A binder for this site on the MafI family immunity protein of Pseudomonas sp. M47T1 faces a mixed surface. The helices display greasy side chains among glutamates, an asparagine and an arginine, and covering the former risks cutting the latter off from water. The binder here is a nanobody. Every structure and outcome below reflects a computed view of the interface, and none is a laboratory measurement.

Target sequence: MTVYDKIVLTFGRKFEGRLLPEILEGAMNYVGHGEARLAFEILCDHIAEHDVVITLAEYNEAIILAEEMGSNFEELPFVYIRKNLVVD

Starting nanobody: QVQLQESGGGLVQAGGSLRLSCAASERISNAVYTGWFRQGPGKEREFAAAIVTSDGDTYYADSVKGRFTISRDNDKNTVYLQMNSLKPDDTAVYYCAAPVDLDDLDKDENKLKRYWGQGTQVTVSS

In silico complex, binder last:
Amino acid sequence: MTVYDKIVLTFGRKFEGRLLPEILEGAMNYVGHGEARLAFEILCDHIAEHDVVITLAEYNEAIILAEEMGSNFEELPFVYIRKNLVVD
Amino acid sequence: QVQLQESGGGLVQAGGSLRLSCAASERISNAVYTGWFRQGPGKEREFAAAIVTSDGDTYYADSVKGRFTISRDNDKNTVYLQMNSLKPDDTAVYYCAAPVDLDDLDKDENKLKRYWGQGTQVTVSS
Repeated sequence: MTVYDKIVLTFGRKFEGRLLPEILEGAMNYVGHGEARLAFEILCDHIAEHDVVITLAEYNEAIILAEEMGSNFEELPFVYIRKNLVVD
Repeated sequence: QVQLQESGGGLVQAGGSLRLSCAASERISNAVYTGWFRQGPGKEREFAAAIVTSDGDTYYADSVKGRFTISRDNDKNTVYLQMNSLKPDDTAVYYCAAPVDLDDLDKDENKLKRYWGQGTQVTVSS
């Protein structure tokens, strides 16, 4: 289990109550198969698709996680995710 | 157009320290973060450290935590990477990066674009 497995699981748990449990669990199951990057990318797709309300801190963290795992954040749906930001 | 200029690289013995600077040609108020990546010999470019523009929170790759410190001076539009307890594995070209939110919905251009510096070589000898 890599350090990113824990990081992605911890990040995903923040969305309990904002994503249906089956949708969230479906993405997070990929962590258990050694696919933490894929799990994260699918989670981002769900956040965008379901218009999840997200904090600025969560948005920034997601971009940093993409950088850390080597995802191409420019091809992830951050432009759509940020439309539902809550500014504190 | 924003330009990023790295400086401070060089040759240092293991256990030594270096401080890298990344100067921006102008304030990047709409950047998500300013940070550092590195690319060692025969390796892919990897994230090293970032400081978030909006709140100053810092993030570090696991391999550098406790040894590297990122900081900023907003008056000089400069971000610093203090690298302590350097190891041969830290040998790399270090790149400054700033992903800027270019989302202009009125002009139908929706993307984050990462600006890169030219890179500065850090070599750690045993």

Residues are numbered sequentially along each chain, without an antibody numbering scheme, and belong to the nanobody unless marked as the target's.

Would Leu112 to Val with Arg114 to Asn bind any differently from the starting design? Yes, far more weakly in the prediction. In CDR3, Leu112 rests against target Ile63 and Phe73, while Arg114 forms a salt bridge with target Glu67. The mutant has no reliable placement, and either the shorter hydrophobe or the missing charge could be responsible.

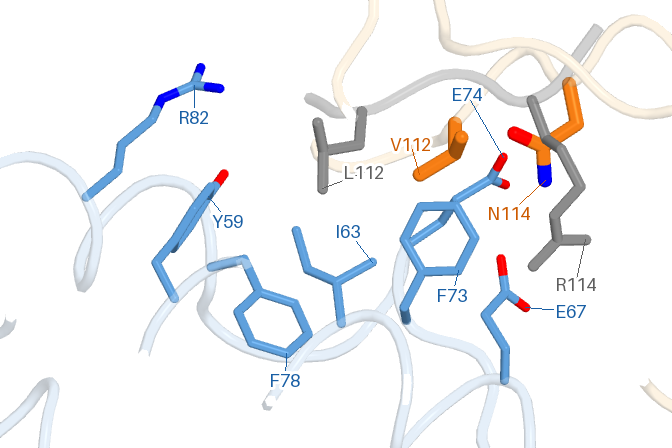
Leu112 to Val and Arg114 to Asn are overlaid on the earlier pose near target Glu67 and Phe73, with old side chains gray, new ones orange and target residues blue. Throughout, dashed lines are the polar contacts of just the one model drawn; the description keeps to bonds found in a majority of the models.

Does Val32 to Tyr with Asp101 to Tyr strengthen binding? No, predicted binding gets much weaker. Val32 in CDR1 touches target Asn60 and Ile63, and Asp101 in CDR3 pairs with target Arg82. Added bulk or the lost ion pair may explain why no clear pose emerges.

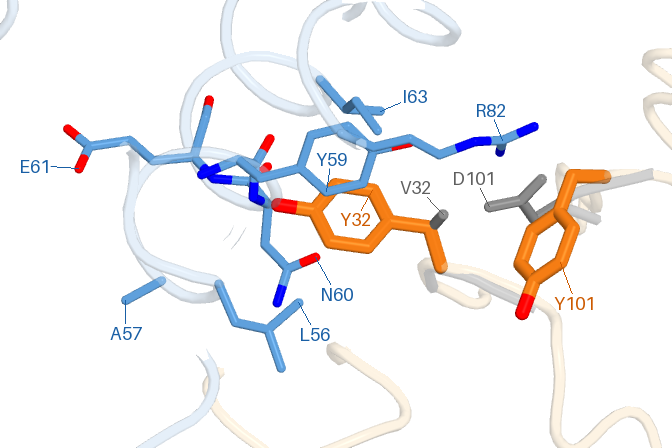
Val32 to Tyr and Asp101 to Tyr are overlaid near target Asn60, Ile63 and Arg82.

Would Leu112 to Glu help or hurt the interaction? It is predicted to hurt badly. The mutant's placement is uncertain, but a carboxylate in leucine's spot beside target Ile63 and Phe73 would probably give up water without gaining a partner.

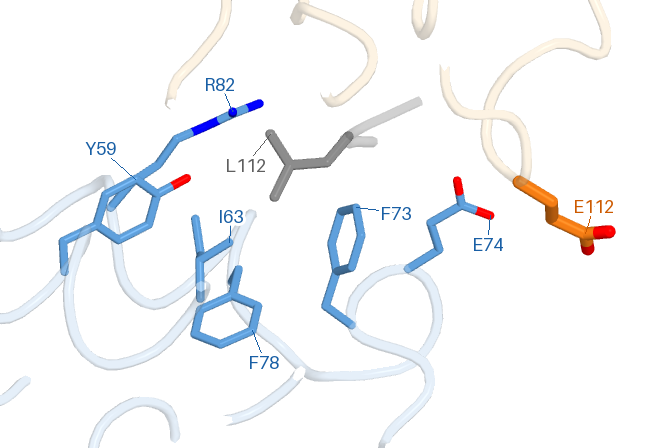
Leu112 to Glu is overlaid near target Ile63 and Phe73.

Would Asp101 to Arg with Asp103 to Lys change binding? Yes, the modelled binding is far weaker. Both aspartates form salt bridges with target Arg82, and the mutant finds no convincing pose. Reversing both charges likely turns attraction into repulsion.

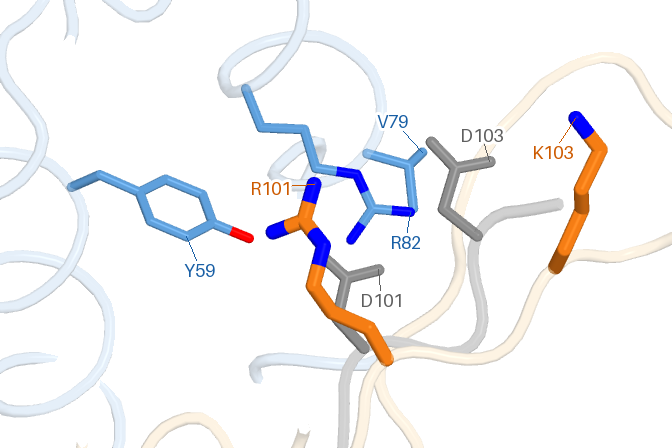
Asp101 to Arg and Asp103 to Lys are overlaid near target Arg82.

Does Pro99 to Leu with Asp103 to Glu strengthen binding? Yes, it strengthens predicted binding. Pro99 in CDR3 touches target Phe73, and leucine reaches target Ile63 as well. Glu103 keeps the charge but loses steady contact with target Arg82. Wider hydrophobic coverage may outweigh that loss, although neither edit is tested alone. Both are carried forward.

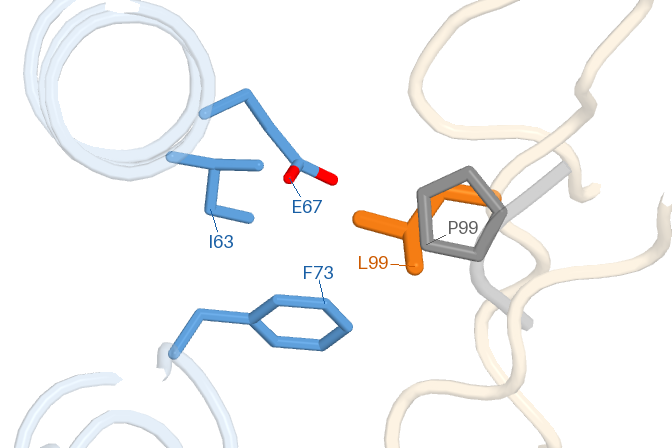
Pro99 to Leu is shown with target Ile63, Glu67 and Phe73.

Would Tyr33 to Trp help or hurt? It hurts greatly in the prediction. Tyr33 in CDR1 lies against target Ile63, Ile64 and Glu67 and hydrogen-bonds to that glutamate. The mutant cannot be placed reliably, perhaps because the broader ring fits poorly and lacks the hydroxyl.

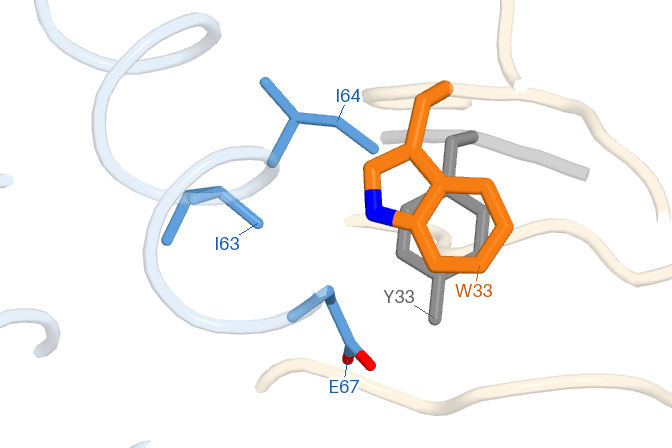
Tyr33 to Trp is shown with target Ile63, Ile64 and Glu67.

Would Asp108 to Pro bind any differently from the best design so far? Yes, it is expected to bind far more weakly. Asp108 forms a salt bridge with target Lys83. Proline removes the charge and constrains the CDR3 backbone, and either effect could account for the unresolved pose.

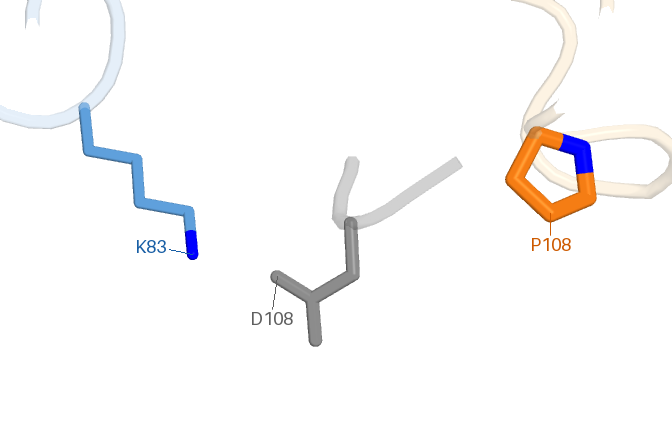
Asp108 to Pro is overlaid near target Lys83.

Does Val32 to Ile strengthen binding? Yes, computed binding improves. Both side chains touch target Ile63, so there is no new partner, but the extra carbon may fill the space more snugly. Ile32 joins Leu99 and Glu103 in the best design so far.

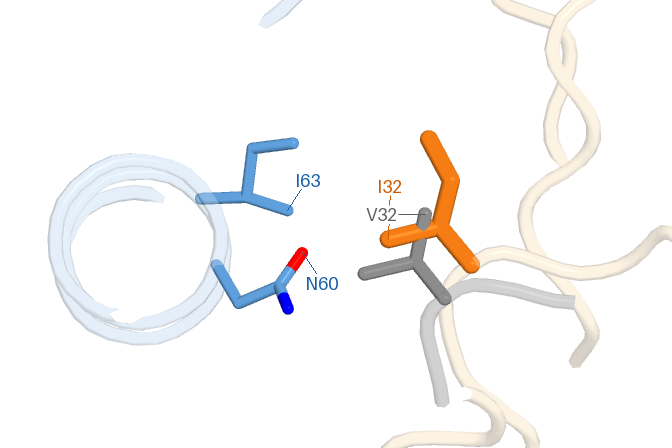
Val32 to Ile is shown with target Asn60 and Ile63.

Would Lys111 to Gly help or hurt? It is predicted to hurt severely. Lys111 in CDR3 only grazes target Val79, yet the mutant has no dependable pose. So slight a contact does not explain the loss.

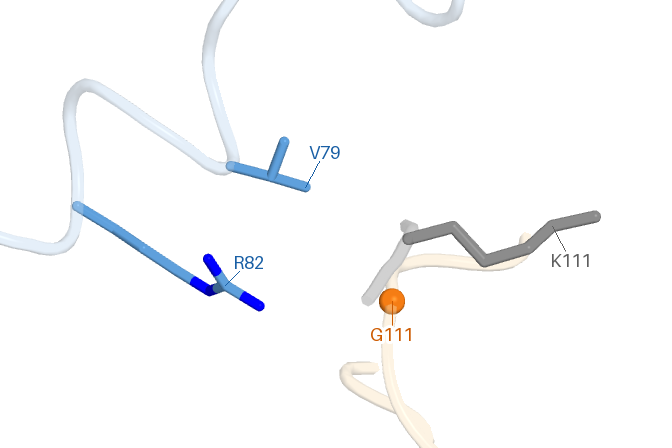
Lys111 to Gly is overlaid near target Val79 and Arg82.

Would Leu112 to Tyr with Arg114 to Thr alter binding? Yes, predicted binding is far weaker. Leu112 now sits against target Phe73 and Val79, while Arg114 pairs with target Glu67 and leans on target Phe73. The mutant's pose is unclear. Losing the salt bridge is a plausible cause, but this pair cannot separate the edits.

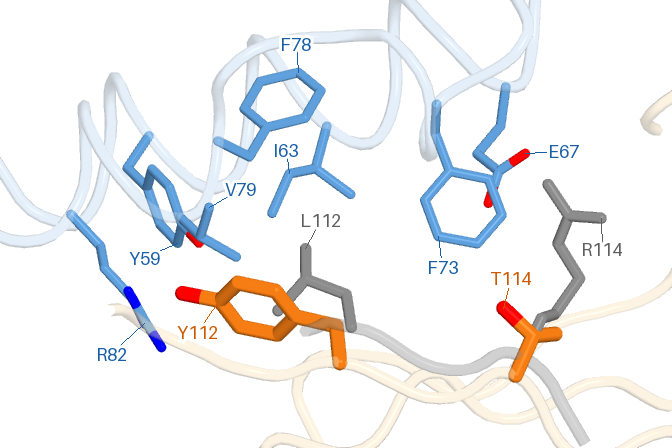
Leu112 to Tyr and Arg114 to Thr are overlaid near target Glu67, Phe73 and Val79.

Does Tyr33 to Thr with Asn110 to Val strengthen binding? No, modelled binding stays about the same, though in a different pose. The hydrogen bonds from Tyr33 to target Glu67 and from Asn110 in CDR3 to target Arg82 disappear. Thr33 brushes target Tyr4 and Glu68, while Val110 meets target Thr10 and Phe11 and makes a backbone hydrogen bond to target Lys14. The tie therefore says little about what the original pose tolerates, and neither edit is kept.

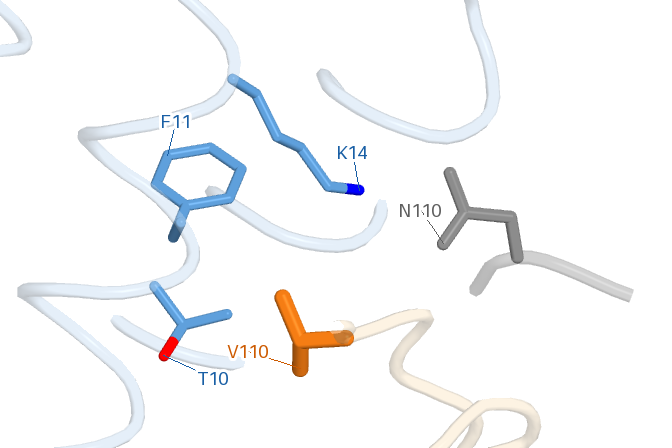
Asn110 to Val is shown near target Thr10, Phe11 and Lys14, with the old binder laid onto the new pose.

Would Tyr59 to Asn with Asn110 to Gly help or hurt? The pair hurts greatly in the prediction. The nanobody's Tyr59, in CDR2, covers target Ile64, and Asn110 hydrogen-bonds to target Arg82. No clear pose survives, possibly because the smaller residues cannot supply these contacts.

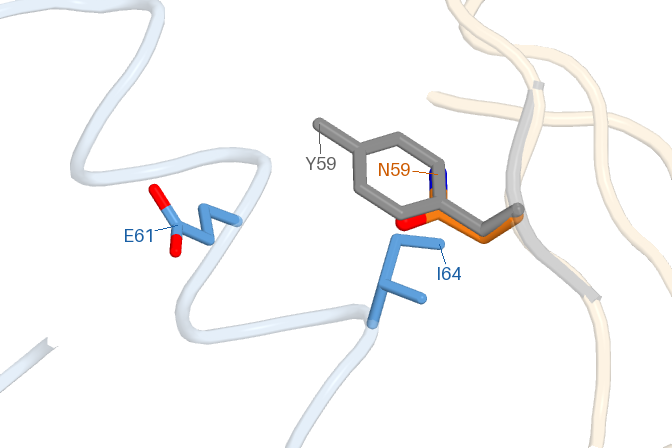
Tyr59 to Asn is overlaid near target Glu61 and Ile64.

Would Ser54 to Thr make any difference to binding? Yes, it is predicted to weaken it. Ser54 in CDR2 hydrogen-bonds to target Asn60, whereas threonine only skims target Leu56 and Asn60. Its added methyl may turn the hydroxyl away from its partner.

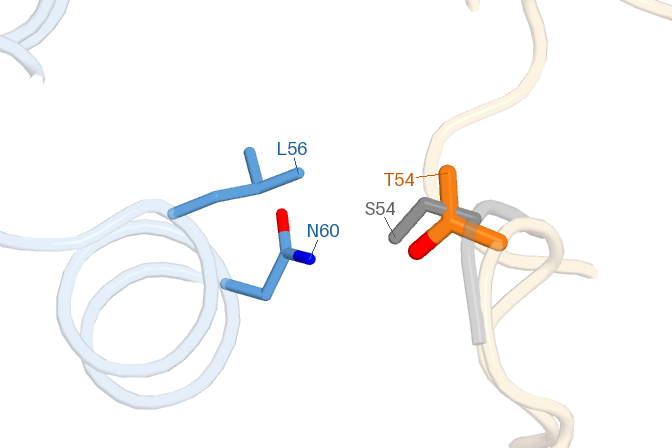
Ser54 to Thr is shown with target Leu56 and Asn60.

Does Leu99 to Ile strengthen binding? No, computed binding gets much weaker. Leucine contacts target Ile63 and Phe73, while isoleucine contacts target Glu67 and Phe73. Branching nearer the backbone seems to steer a greasy group toward a charged neighbor.

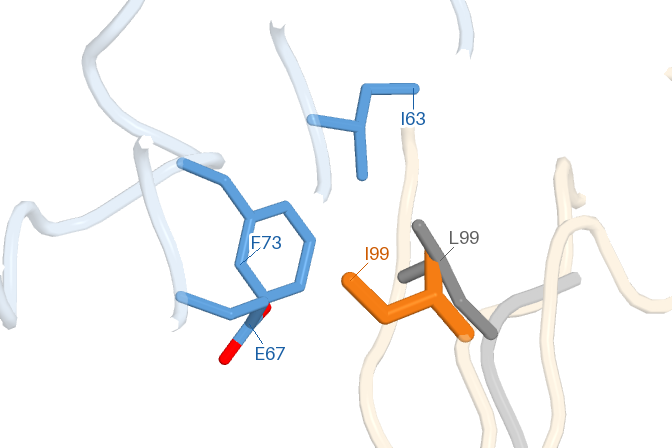
Leu99 to Ile is shown with target Ile63, Glu67 and Phe73.

Would Lys107 to Ser help or hurt? It is expected to hurt. Neither residue at this CDR3 position touches the target consistently, so the contacts leave the result unexplained.

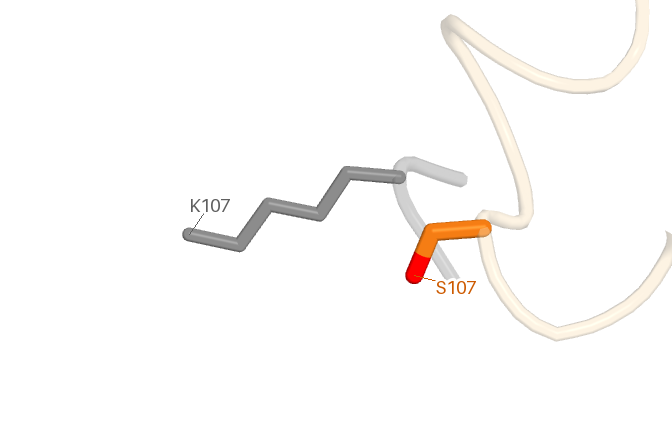
Lys107 to Ser is shown with the old binder laid onto the new pose and no target residue close enough to draw.

Would Lys107 to Ser with Leu112 to Tyr bind any differently from the best design so far? No, essentially no differently in the prediction. Tyr112 keeps leucine's contacts with target Phe73 and Val79, adds target Phe78, and hydrogen-bonds to target Tyr59 and the backbone of target Phe78. Ser107 grazes target Lys83, while Leu99 loses target Ile63 and Arg114 loses target Phe73. Since Ser107 alone is unfavorable, the tyrosine appears to offset its cost. The pair is not kept.

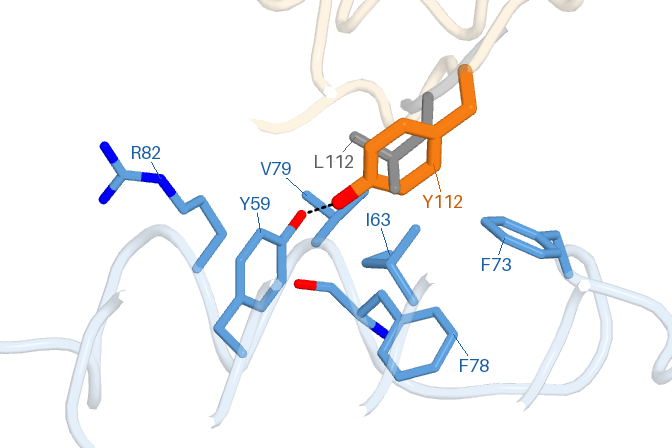
Leu112 to Tyr is shown with target Tyr59, Phe73, Phe78 and Val79.

Does Arg114 to Ile strengthen binding? No, predicted binding falls sharply. Arginine pairs with target Glu67 and touches target Phe73, and the mutant has no trustworthy pose. Isoleucine offers greasy surface but no charge, which suggests that the salt bridge matters.

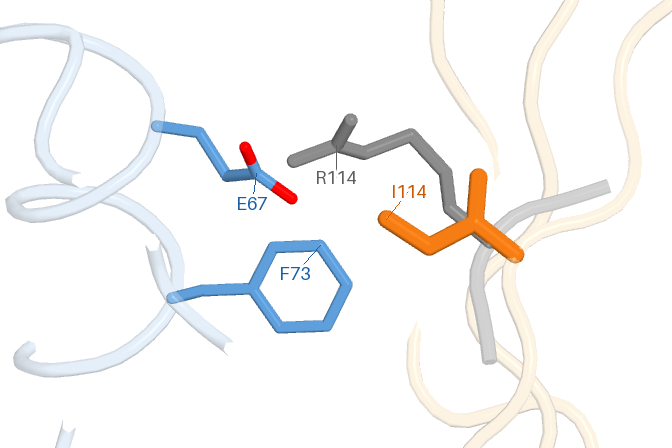
Arg114 to Ile is overlaid near target Glu67 and Phe73.

Would Asn110 to Arg help or hurt? It hurts the modelled interaction. Asparagine hydrogen-bonds to target Arg82, whereas the new arginine presses against that residue and brings two positive charges together. Repulsion is the likely cost.

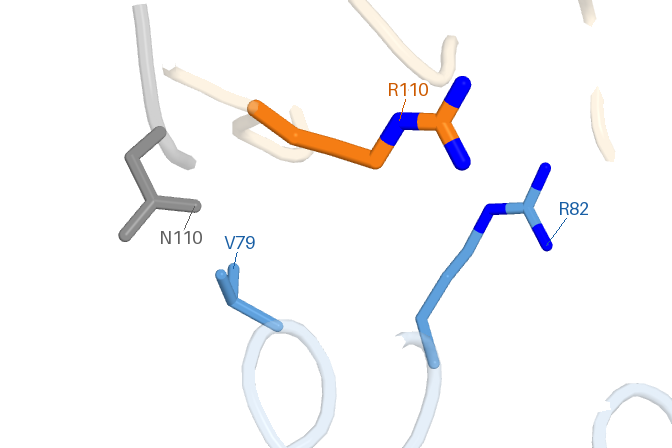
Asn110 to Arg is shown with target Val79 and Arg82.

Would Lys111 to Gly with Leu112 to Tyr bind any differently? Yes, more strongly in the prediction, and both edits are kept. Tyr112 again nestles against target Phe73, Phe78 and Val79, with hydrogen bonds that leucine cannot make to target Tyr59 and the backbone of target Phe78. Again Leu99 loses target Ile63 and Arg114 loses target Phe73. Gly111 only brushes target Val79 and Arg82. Glycine alone is strongly unfavorable, so its effect depends on its neighbor: its flexibility may help the loop seat the larger ring.

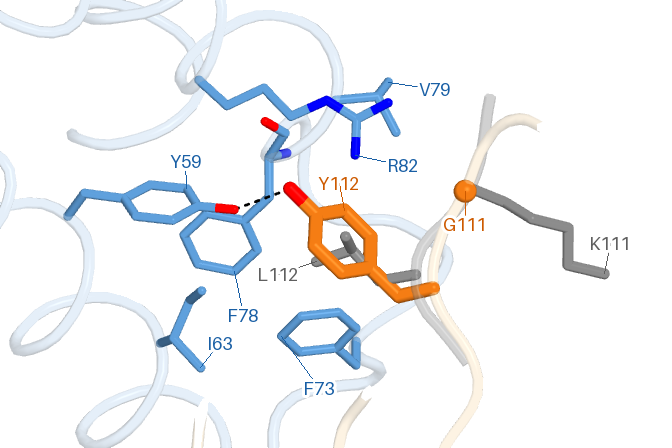
Lys111 to Gly and Leu112 to Tyr are shown with target Tyr59, Phe73, Phe78, Val79 and Arg82.

This mutant is the best design overall, carrying Val32 to Ile, Pro99 to Leu, Asp103 to Glu, Lys111 to Gly and Leu112 to Tyr. It is predicted to bind far better than the start, with moderate confidence in the modelled interface.

Final nanobody: QVQLQESGGGLVQAGGSLRLSCAASERISNAIYTGWFRQGPGKEREFAAAIVTSDGDTYYADSVKGRFTISRDNDKNTVYLQMNSLKPDDTAVYYCAALVDLEDLDKDENGYKRYWGQGTQVTVSS

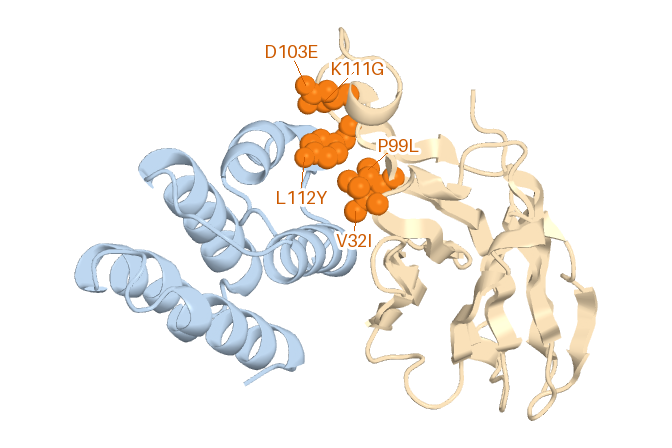
The final complex shows the target in pale blue, the binder in pale orange and the side chains that differ from the start as orange spheres.

The predictions favor closely fitted hydrophobic side chains over the target's greasy patch: Ile32 on target Ile63, Leu99 on target Phe73, and Val52 and the nanobody's Tyr59 on target Ile64. Tyrosine suits places where a ring can pack and also hydrogen-bond, as Tyr33 does at target Glu67 and Tyr112, accompanied by Gly111, does at target Tyr59 and Phe78. Framework Phe37 and Phe47 also lie against target Glu67, though no mutant tests them.

Around that patch, the predictions favor complementary polar groups. Arg114 pairs with target Glu67, and Ser54 hydrogen-bonds to target Asn60. Target Arg82 is met by neutral Asn110 and by the acids Asp101 and Glu103, both of which form salt bridges in the final model.

The predictions disfavor positive charge near target Arg82, an acid at position 112, loss of the charge at 114, tryptophan at 33 and proline at 108. They also warn against seemingly mild swaps such as isoleucine at 99 or threonine at 54, and against treating loop residues with little target contact, such as 107 and 111, as free to change on their own.